Reading a nanobody interface on a phage tail assembly protein

A methionine in a loop offers a flexible, oily side chain at the binding site of our target, a phage tail assembly protein from Brevundimonas. The site also includes a helix rich in small residues and several charged side chains.

Target sequence: MTDAAPAPETDTAAVAQADTPSARKDRPTHDAGGRPIRWVDLDNPIVRGGKEIYEIYLRKPLGGALRGTNLNDLYKMDVNACSVVVPRISEPKIPQDEFLAMEPEDIASICGEVTGFLLTKQQKESAGLES

Starting nanobody: EVQLVESGGGLVQPGGSLRLSCAASGFTSSIRTSGWFRQAPGQEREFVALIMSVFGFTDYSDSAKGRFTISRDNAKNTVYLQMNSLKPEDTGVYFCAASGSFTGSLRRETYDYWGQGTQVTVSS

Folding the sequences together gives this model.
């Protein structure tokens, strides 16, 4: 997808890659308020307003978004714990019951990115990830 | 940009074992998911296994479950596929793949970087 301008950039943005044709596009790394975001490509679309959406993003959760769950469960990619957080940070919003009804591969993709936001510097370094 | 190089393929008898390696170089700190796909002649490239960095989350195709194990050595930026109890149906070119996202996807289109492949032949 190469939609431009304001339309569904957050919903459908397939962006021009600076360098690698197979890499995900020039997607924003932060929302308008400067909060870090991570994009998720879905194998199976969600539907909003009759439109199939194959990409969403997650905002970095702040402490309030974690209320009602605990970090240990989130670090383990616990689906139930992620299901509490996802509605609070996803764009478009994915309600808990819709998230739990998604296909396992899409649940795993979303849970992986949620957990990735929560990694400490030490955990990233031991895994060789960017800080 | 990430470069992936597979090794460890070869000819093996049914019931045998092989260990494939995938060495990553370049911007390896951007890799969040690694996977293995395979392609038999005349077939589409099919998913075999994936592993997310850090979490140890793994997933396998139905044909690989119970026989293959994916693992990662973070210090060497190398992903392995231990293949046991090999069958003639496992014959094909095995490709290493990587994504800059934590992904559970089985689809080849989700992976951003690919190796050149290593041949595995299971034949009596």
């Amino acid at each position: 997808m190469t939609d431009a301008a304001p339309a569904p950039e957050t919903d459908t943005a397939a962006v021009a890659q600076a360098d690698t044709p197979s890499a995900r596009k020039d997607r924003p790394t932060h929302d308008a308020g400067g909060r870090p975001i991570r994009w998720v490509d879905l194998d199976n679309p969600i539907v909003r307003g009759g439109k199939e959406i194959y990409e969403i993003y997650l905002r970095k959760p702040l402490g309030g978004a974690l209320r009602g769950t605990n970090l240990n469960d989130l670090y383990k990619m616990d689906v139930n714990a992620c299901s509490v957080v996802v509605p609070r940070i996803s764009e478009p919003k994915i309600p808990q019951d819709e998230f739990l009804a998604m296909e396992p591969e899409d649940i795993a993709s979303i849970c992986g990115e949620v957990t990735g936001f929560l990694l400490t510097k030490q955990q990233k370094e031991s895994a060789g990830l960017e800080s | 940009e990430v470069q992936l190089v597979e090794s460890g393929g070869g000819l093996v008898q049914p019931g045998g074992s092989l260990r494939l390696s995938c060495a990553a170089s370049g911007f390896t700190s951007s890799i969040r998911t690694s996977g293995w796909f395979r392609q038999a002649p005349g077939q589409e490239r099919e998913f075999v296994a994936l592993i997310m960095s850090v979490f140890g989350f793994t997933d396998y195709s139905d044909s690989a479950k119970g026989r293959f194990t994916i693992s990662r050595d973070n210090a060497k930026n190398t992903v392995y596929l231990q293949m046991n109890s090999l069958k003639p149906e496992d014959t094909g070119v095995y490709f290493c793949a990587a994504s800059g996202s934590f992904t559970g996807s089985l689809r080849r289109e989700t992976y951003d970087y690919w190796g050149q492949g290593t041949q595995v032949t299971v034949s009596s």

Residues are numbered sequentially along each chain, not by an antibody scheme. Every structure and binding outcome here is computed, with nothing measured. Each round is compared with the baseline, the best design so far, and changes carry forward only where stated.

What happens with S53→H in the binder's CDR2 loop?

Prediction: Binding is greatly reduced. Serine only grazes target L129, and the histidine variant cannot be placed reliably. The larger ring may be hard to accommodate in this baseline.

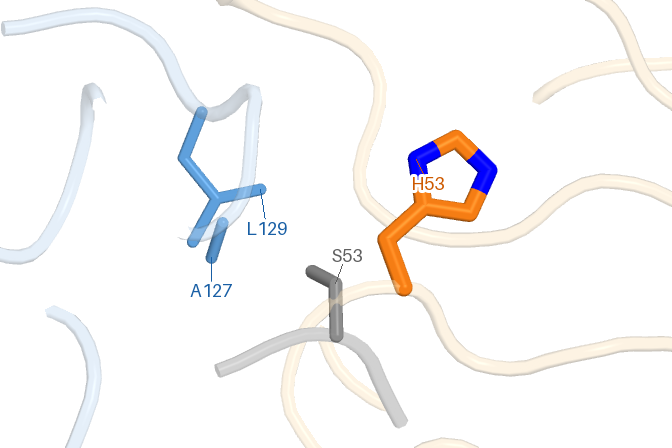
S53→H near target A127 and L129, with the old side chain gray, the new one orange and target residues blue. In every panel, a dashed line is a polar contact in that particular model; the description keeps to bonds found in a majority of the models.

How does F57→Y in CDR2 fare?

Prediction: Binding is improved, and Y57 joins the baseline. Both rings rest against target M77 and A108. Tyrosine adds a hydroxyl but no new contact, so the gain is unexplained.

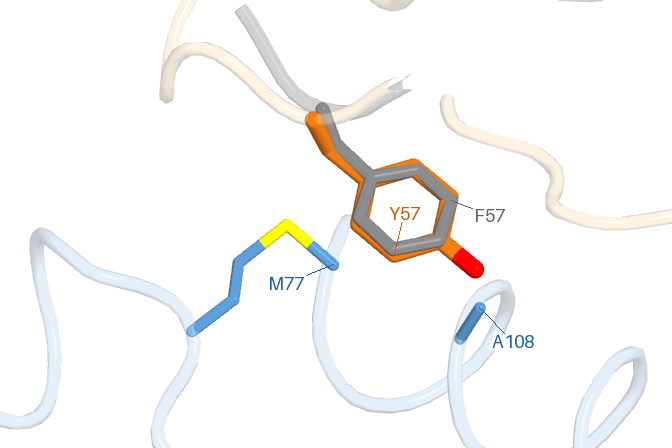
F57→Y with target M77 and A108.

What follows from S105→G in CDR3?

Prediction: Binding is reduced. Glycine lacks the hydroxyl that hydrogen-bonds to target D43. The binder shifts and its R107 gains a hydrogen bond to the backbone of target L42, apparently too little to compensate.

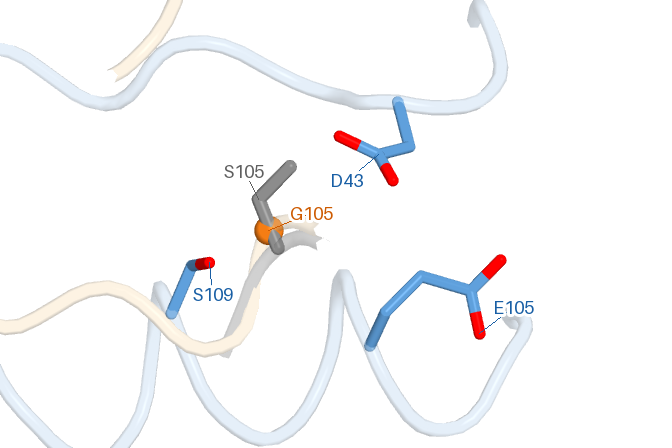
S105→G with target D43, E105 and S109.

What about M52→G/S101→G, in CDR2 and CDR3?

Prediction: The pair greatly reduces binding. M52 lies against target M77 and G112, while S101 makes only glancing contact. The variant has no dependable pose. Lost packing or looser loops could be responsible, but neither change is tested alone.

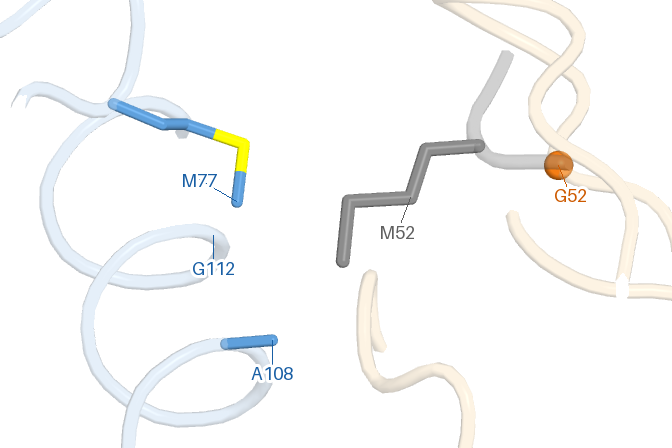
M52→G with target M77, A108 and G112.

How does the design respond to S29→I/Y57→T, in CDR1 and CDR2?

Prediction: Binding is sharply reduced. S29 nestles against target L129 and E130, with a hydrogen bond between its backbone and that of E130, and Y57 covers target M77 and A108. Adding bulk at one spot and removing a ring at the other leaves the docking uncertain, and either could be the cause.

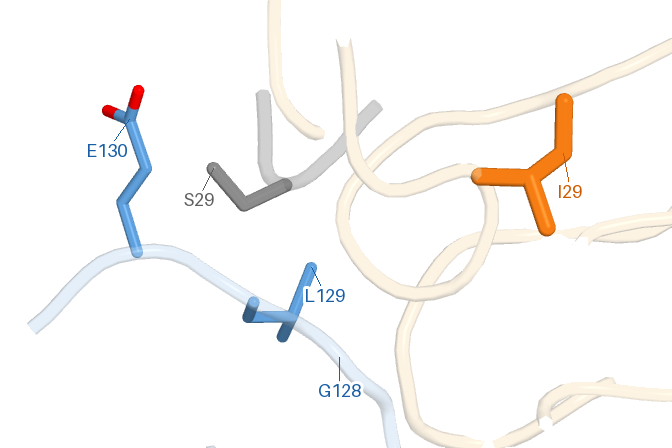
S29→I laid onto the earlier design's pose, with target G128, L129 and E130.

What does S101→K do in CDR3?

Prediction: Binding is essentially unchanged, so S101 stays. Serine skims target R38, W39 and E113. Lysine forms a salt bridge with target D41 but also approaches the target's positive R27, and attraction and repulsion may cancel.

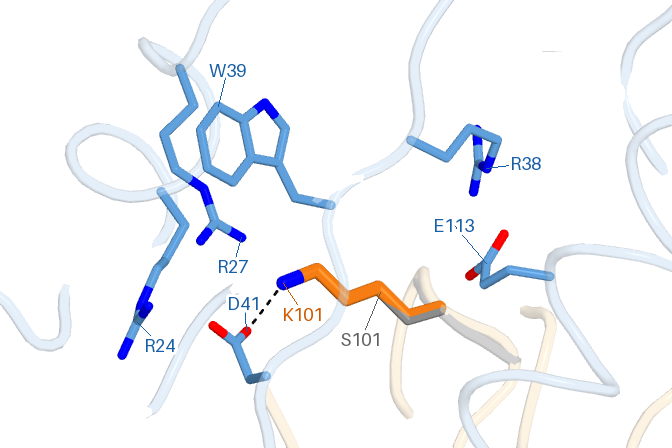
S101→K with target R24, R27, R38, W39, D41 and E113.

What comes of G104→A/D112→S, both in CDR3?

Prediction: Together they reduce binding. Alanine keeps the backbone hydrogen bond to target S109 and adds packing against target E105 and A108. Serine gives up D112's salt bridge with target R24, and the pose moves. Either the lost charge pair or crowding by the new methyl could account for the drop.

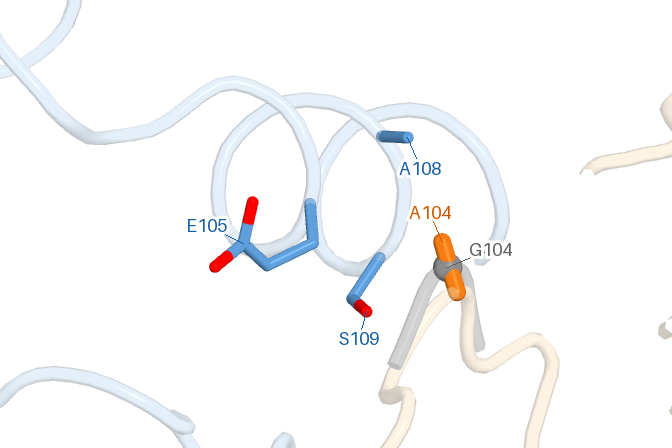
G104→A with target E105, A108 and S109.

How does S29→H/F102→K, in CDR1 and CDR3, compare?

Prediction: Binding is greatly reduced. F102 lies over G112 and E113 on the target helix, where glycine leaves room for a flat ring. Lysine is probably a poor substitute, but histidine may also disturb the contact with target L129 and E130. No reliable pose emerges to separate them.

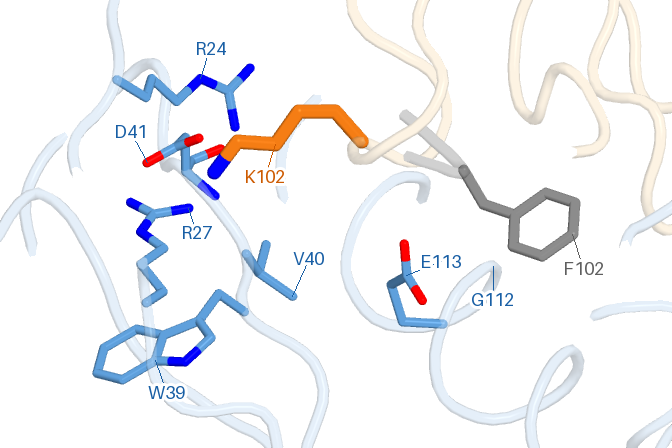
F102→K laid onto the earlier design's pose, with target R24, R27, W39, V40, D41, G112 and E113.

What is the effect of S30→Y in CDR1?

Prediction: Binding is strongly reduced. Serine just brushes target E130, and the variant finds no convincing placement. A lightly contacting position may still lack space for a ring.

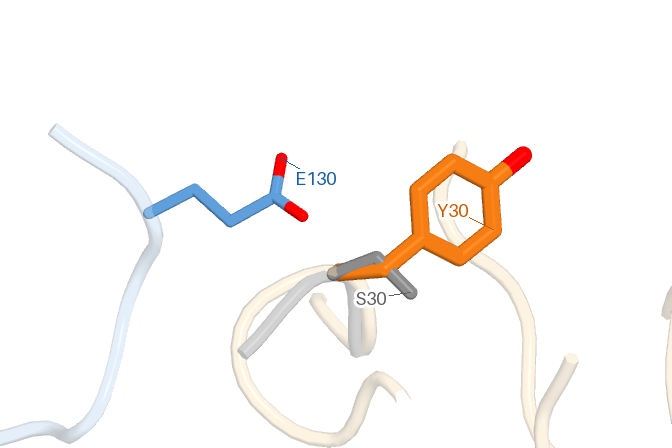
S30→Y laid onto the earlier design's pose, with target E130.

What happens with T110→R in CDR3?

Prediction: Binding is greatly improved, and R110 enters the baseline. Threonine hardly reaches target R24 and D43. With the binder repositioned, arginine lies against target D41, hydrogen-bonds to the L42 backbone and forms a salt bridge with D43. Its length, positive charge and hydrogen-bond donors appear well matched to this acidic stretch.

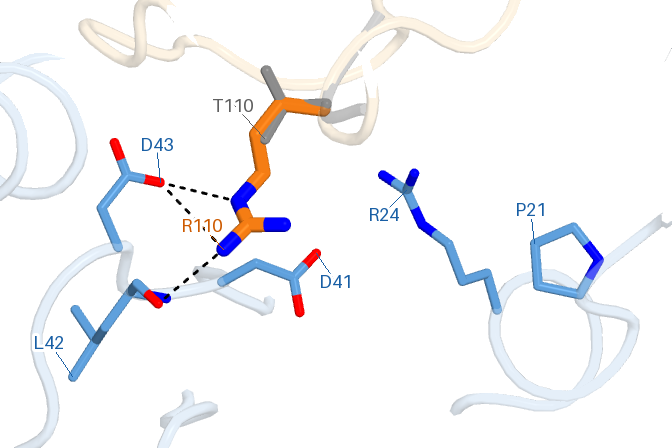
T110→R with target P21, R24, D41, L42 and D43.

What about M52→F/S53→H, neighbours in CDR2?

Prediction: Binding is about unchanged, and the baseline stands. Phenylalanine keeps methionine's contacts with target M77 and G112 and adds A108, while histidine makes no lasting contact. The pose shifts, and binder T103 loses its hydrogen bond to target S109. H53 was costly earlier, so its effect seems to depend on context, perhaps on F52 or R110.

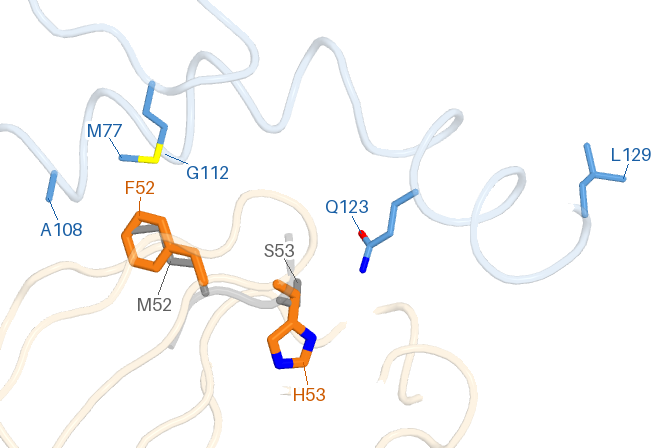
M52→F/S53→H with target M77, A108, G112, Q123 and L129.

How does T103→I/R107→K in CDR3 fare?

Prediction: Binding is reduced. Isoleucine cannot make threonine's hydrogen bond to target S109. In the altered pose, lysine still touches target D43 but lacks arginine's salt bridge and its hydrogen bond to the D43 backbone. Each change's share is unknown.

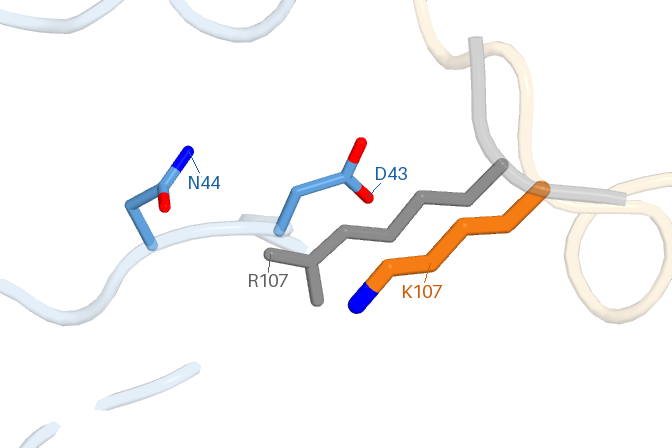
R107→K with target D43 and N44.

What follows from T28→N/T103→Y, in CDR1 and CDR3?

Prediction: This pair greatly reduces binding. T28 has only slight contact with target G128, whereas T103 hydrogen-bonds to target S109. The variant cannot be docked with confidence. Tyrosine may crowd the helix, though asparagine could contribute too.

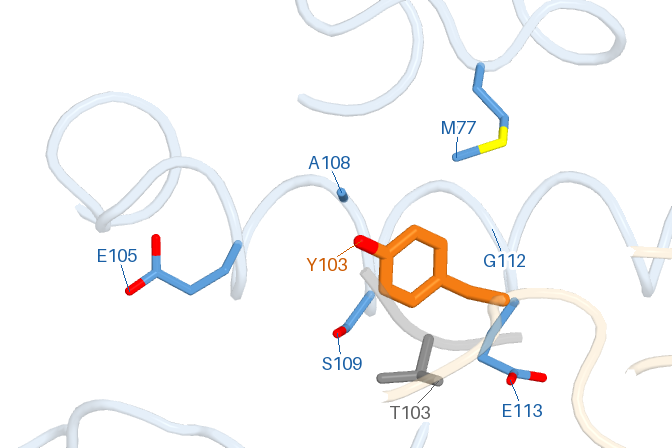
T103→Y with target M77, E105, A108, S109, G112 and E113.

What does R107→S/R110→K do in CDR3?

Prediction: Binding is reduced. Serine scarcely reaches target D43, losing R107's bonds there. Lysine preserves R110's packing on target D41 and salt bridge with D43, but not the hydrogen bond to L42. Arginine's broad, branched tip seems useful on this loop, although the two losses cannot be separated.

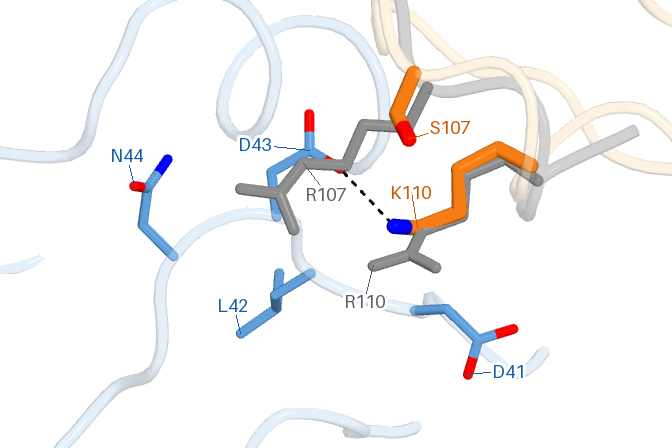
R107→S/R110→K with target D41, L42, D43 and N44.

How does the design respond to S105→N in CDR3?

Prediction: Binding is sharply reduced. Asparagine presses against target D43 without reproducing serine's hydrogen bond. Since glycine also loses that bond and fares worse, a short hydroxyl side chain seems to fit best.

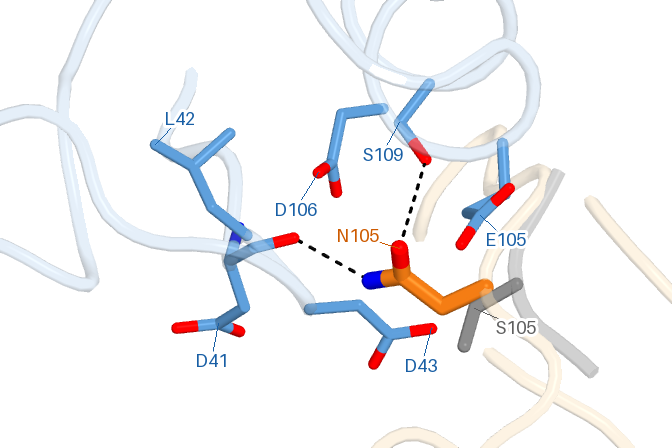
S105→N with target D41, L42, D43, E105, D106 and S109.

What is the effect of F55→N in CDR2?

Prediction: Binding is roughly unchanged, and F55 stays. Asparagine retains contact with target M77 and T115 but not G112 or L119. The binder moves, and its S29 loses the backbone hydrogen bond to target E130. The contacts do not explain why this costs so little.

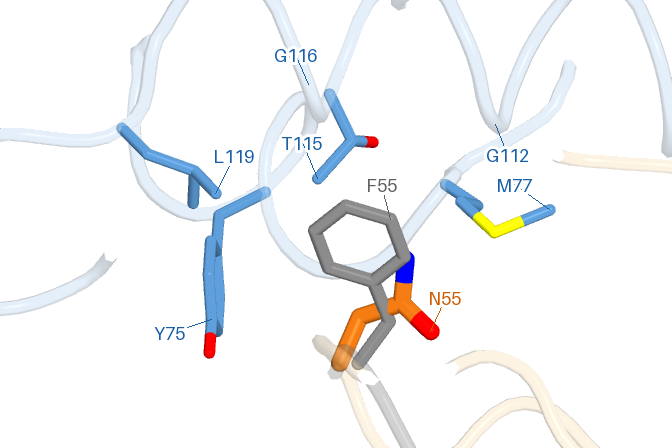
F55→N with target Y75, M77, G112, T115, G116 and L119.

What comes of T103→A in CDR3?

Prediction: Binding is greatly reduced. Alanine loses the hydrogen bond to target S109, and the interface rearranges: binder S29 and F55 stop packing on target L129 and G112 respectively, while new contacts form with target P21, A108 and A127. M52→F/S53→H lost the same bond without a net penalty, so threonine's shape may also help position the loop.

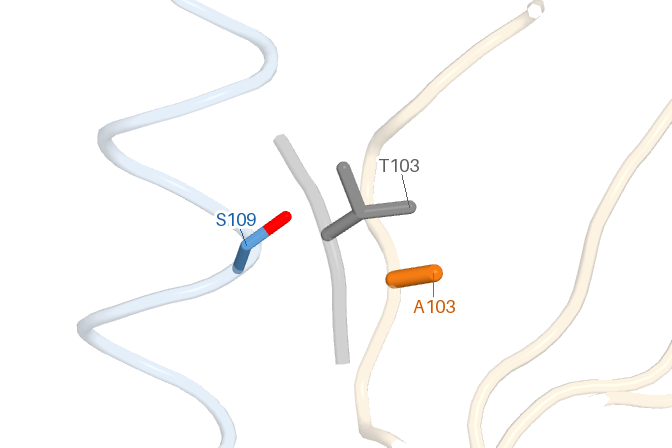
T103→A with target S109.

How does M52→F/L106→R, in CDR2 and CDR3, compare?

Prediction: Binding is improved, and both changes are kept. Phenylalanine rests on target M77 but drops methionine's contact with G112, and arginine, like leucine, only grazes target D43. Binder F55 gains packing on target G116, while binder T103 loses its hydrogen bond to target S109. Extra positive charge near the acidic loop may help, but the contacts give no clear explanation and neither change can take sole credit.

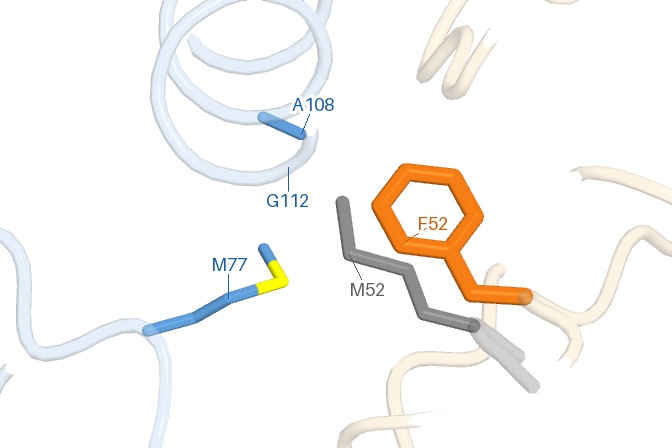
M52→F with target M77, A108 and G112.

The best design overall carries M52→F/F57→Y/L106→R/T110→R. Its interface is modelled with confidence, and its predicted binding is greatly improved over the start.

Final nanobody: EVQLVESGGGLVQPGGSLRLSCAASGFTSSIRTSGWFRQAPGQEREFVALIFSVFGYTDYSDSAKGRFTISRDNAKNTVYLQMNSLKPEDTGVYFCAASGSFTGSRRRERYDYWGQGTQVTVSS

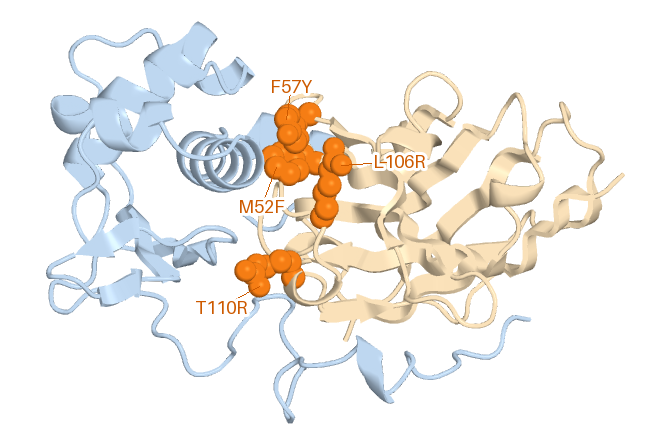
The final complex, with the target pale blue, the binder pale orange and side chains that differ from the start as orange spheres.

Against the target's acidic stretch from D41 to D43, the predictions favor arginine at binder position 110, probably arginine at 107, and serine at 105. Over target M77 and the nearby helix, they favor tyrosine at 57 and a large hydrophobic residue at 52, while 55 tolerates asparagine. Threonine suits 103, and the best design retains a ring at 102 and glycine at 104, though those two are tested only alongside other changes.

The predictions argue against shrinking or enlarging S105, trimming T103, or putting a large ring at 30. Small residues also look safer at 29, facing the target's tail, and at 53, where tolerance for histidine appears to depend on the rest of the binder.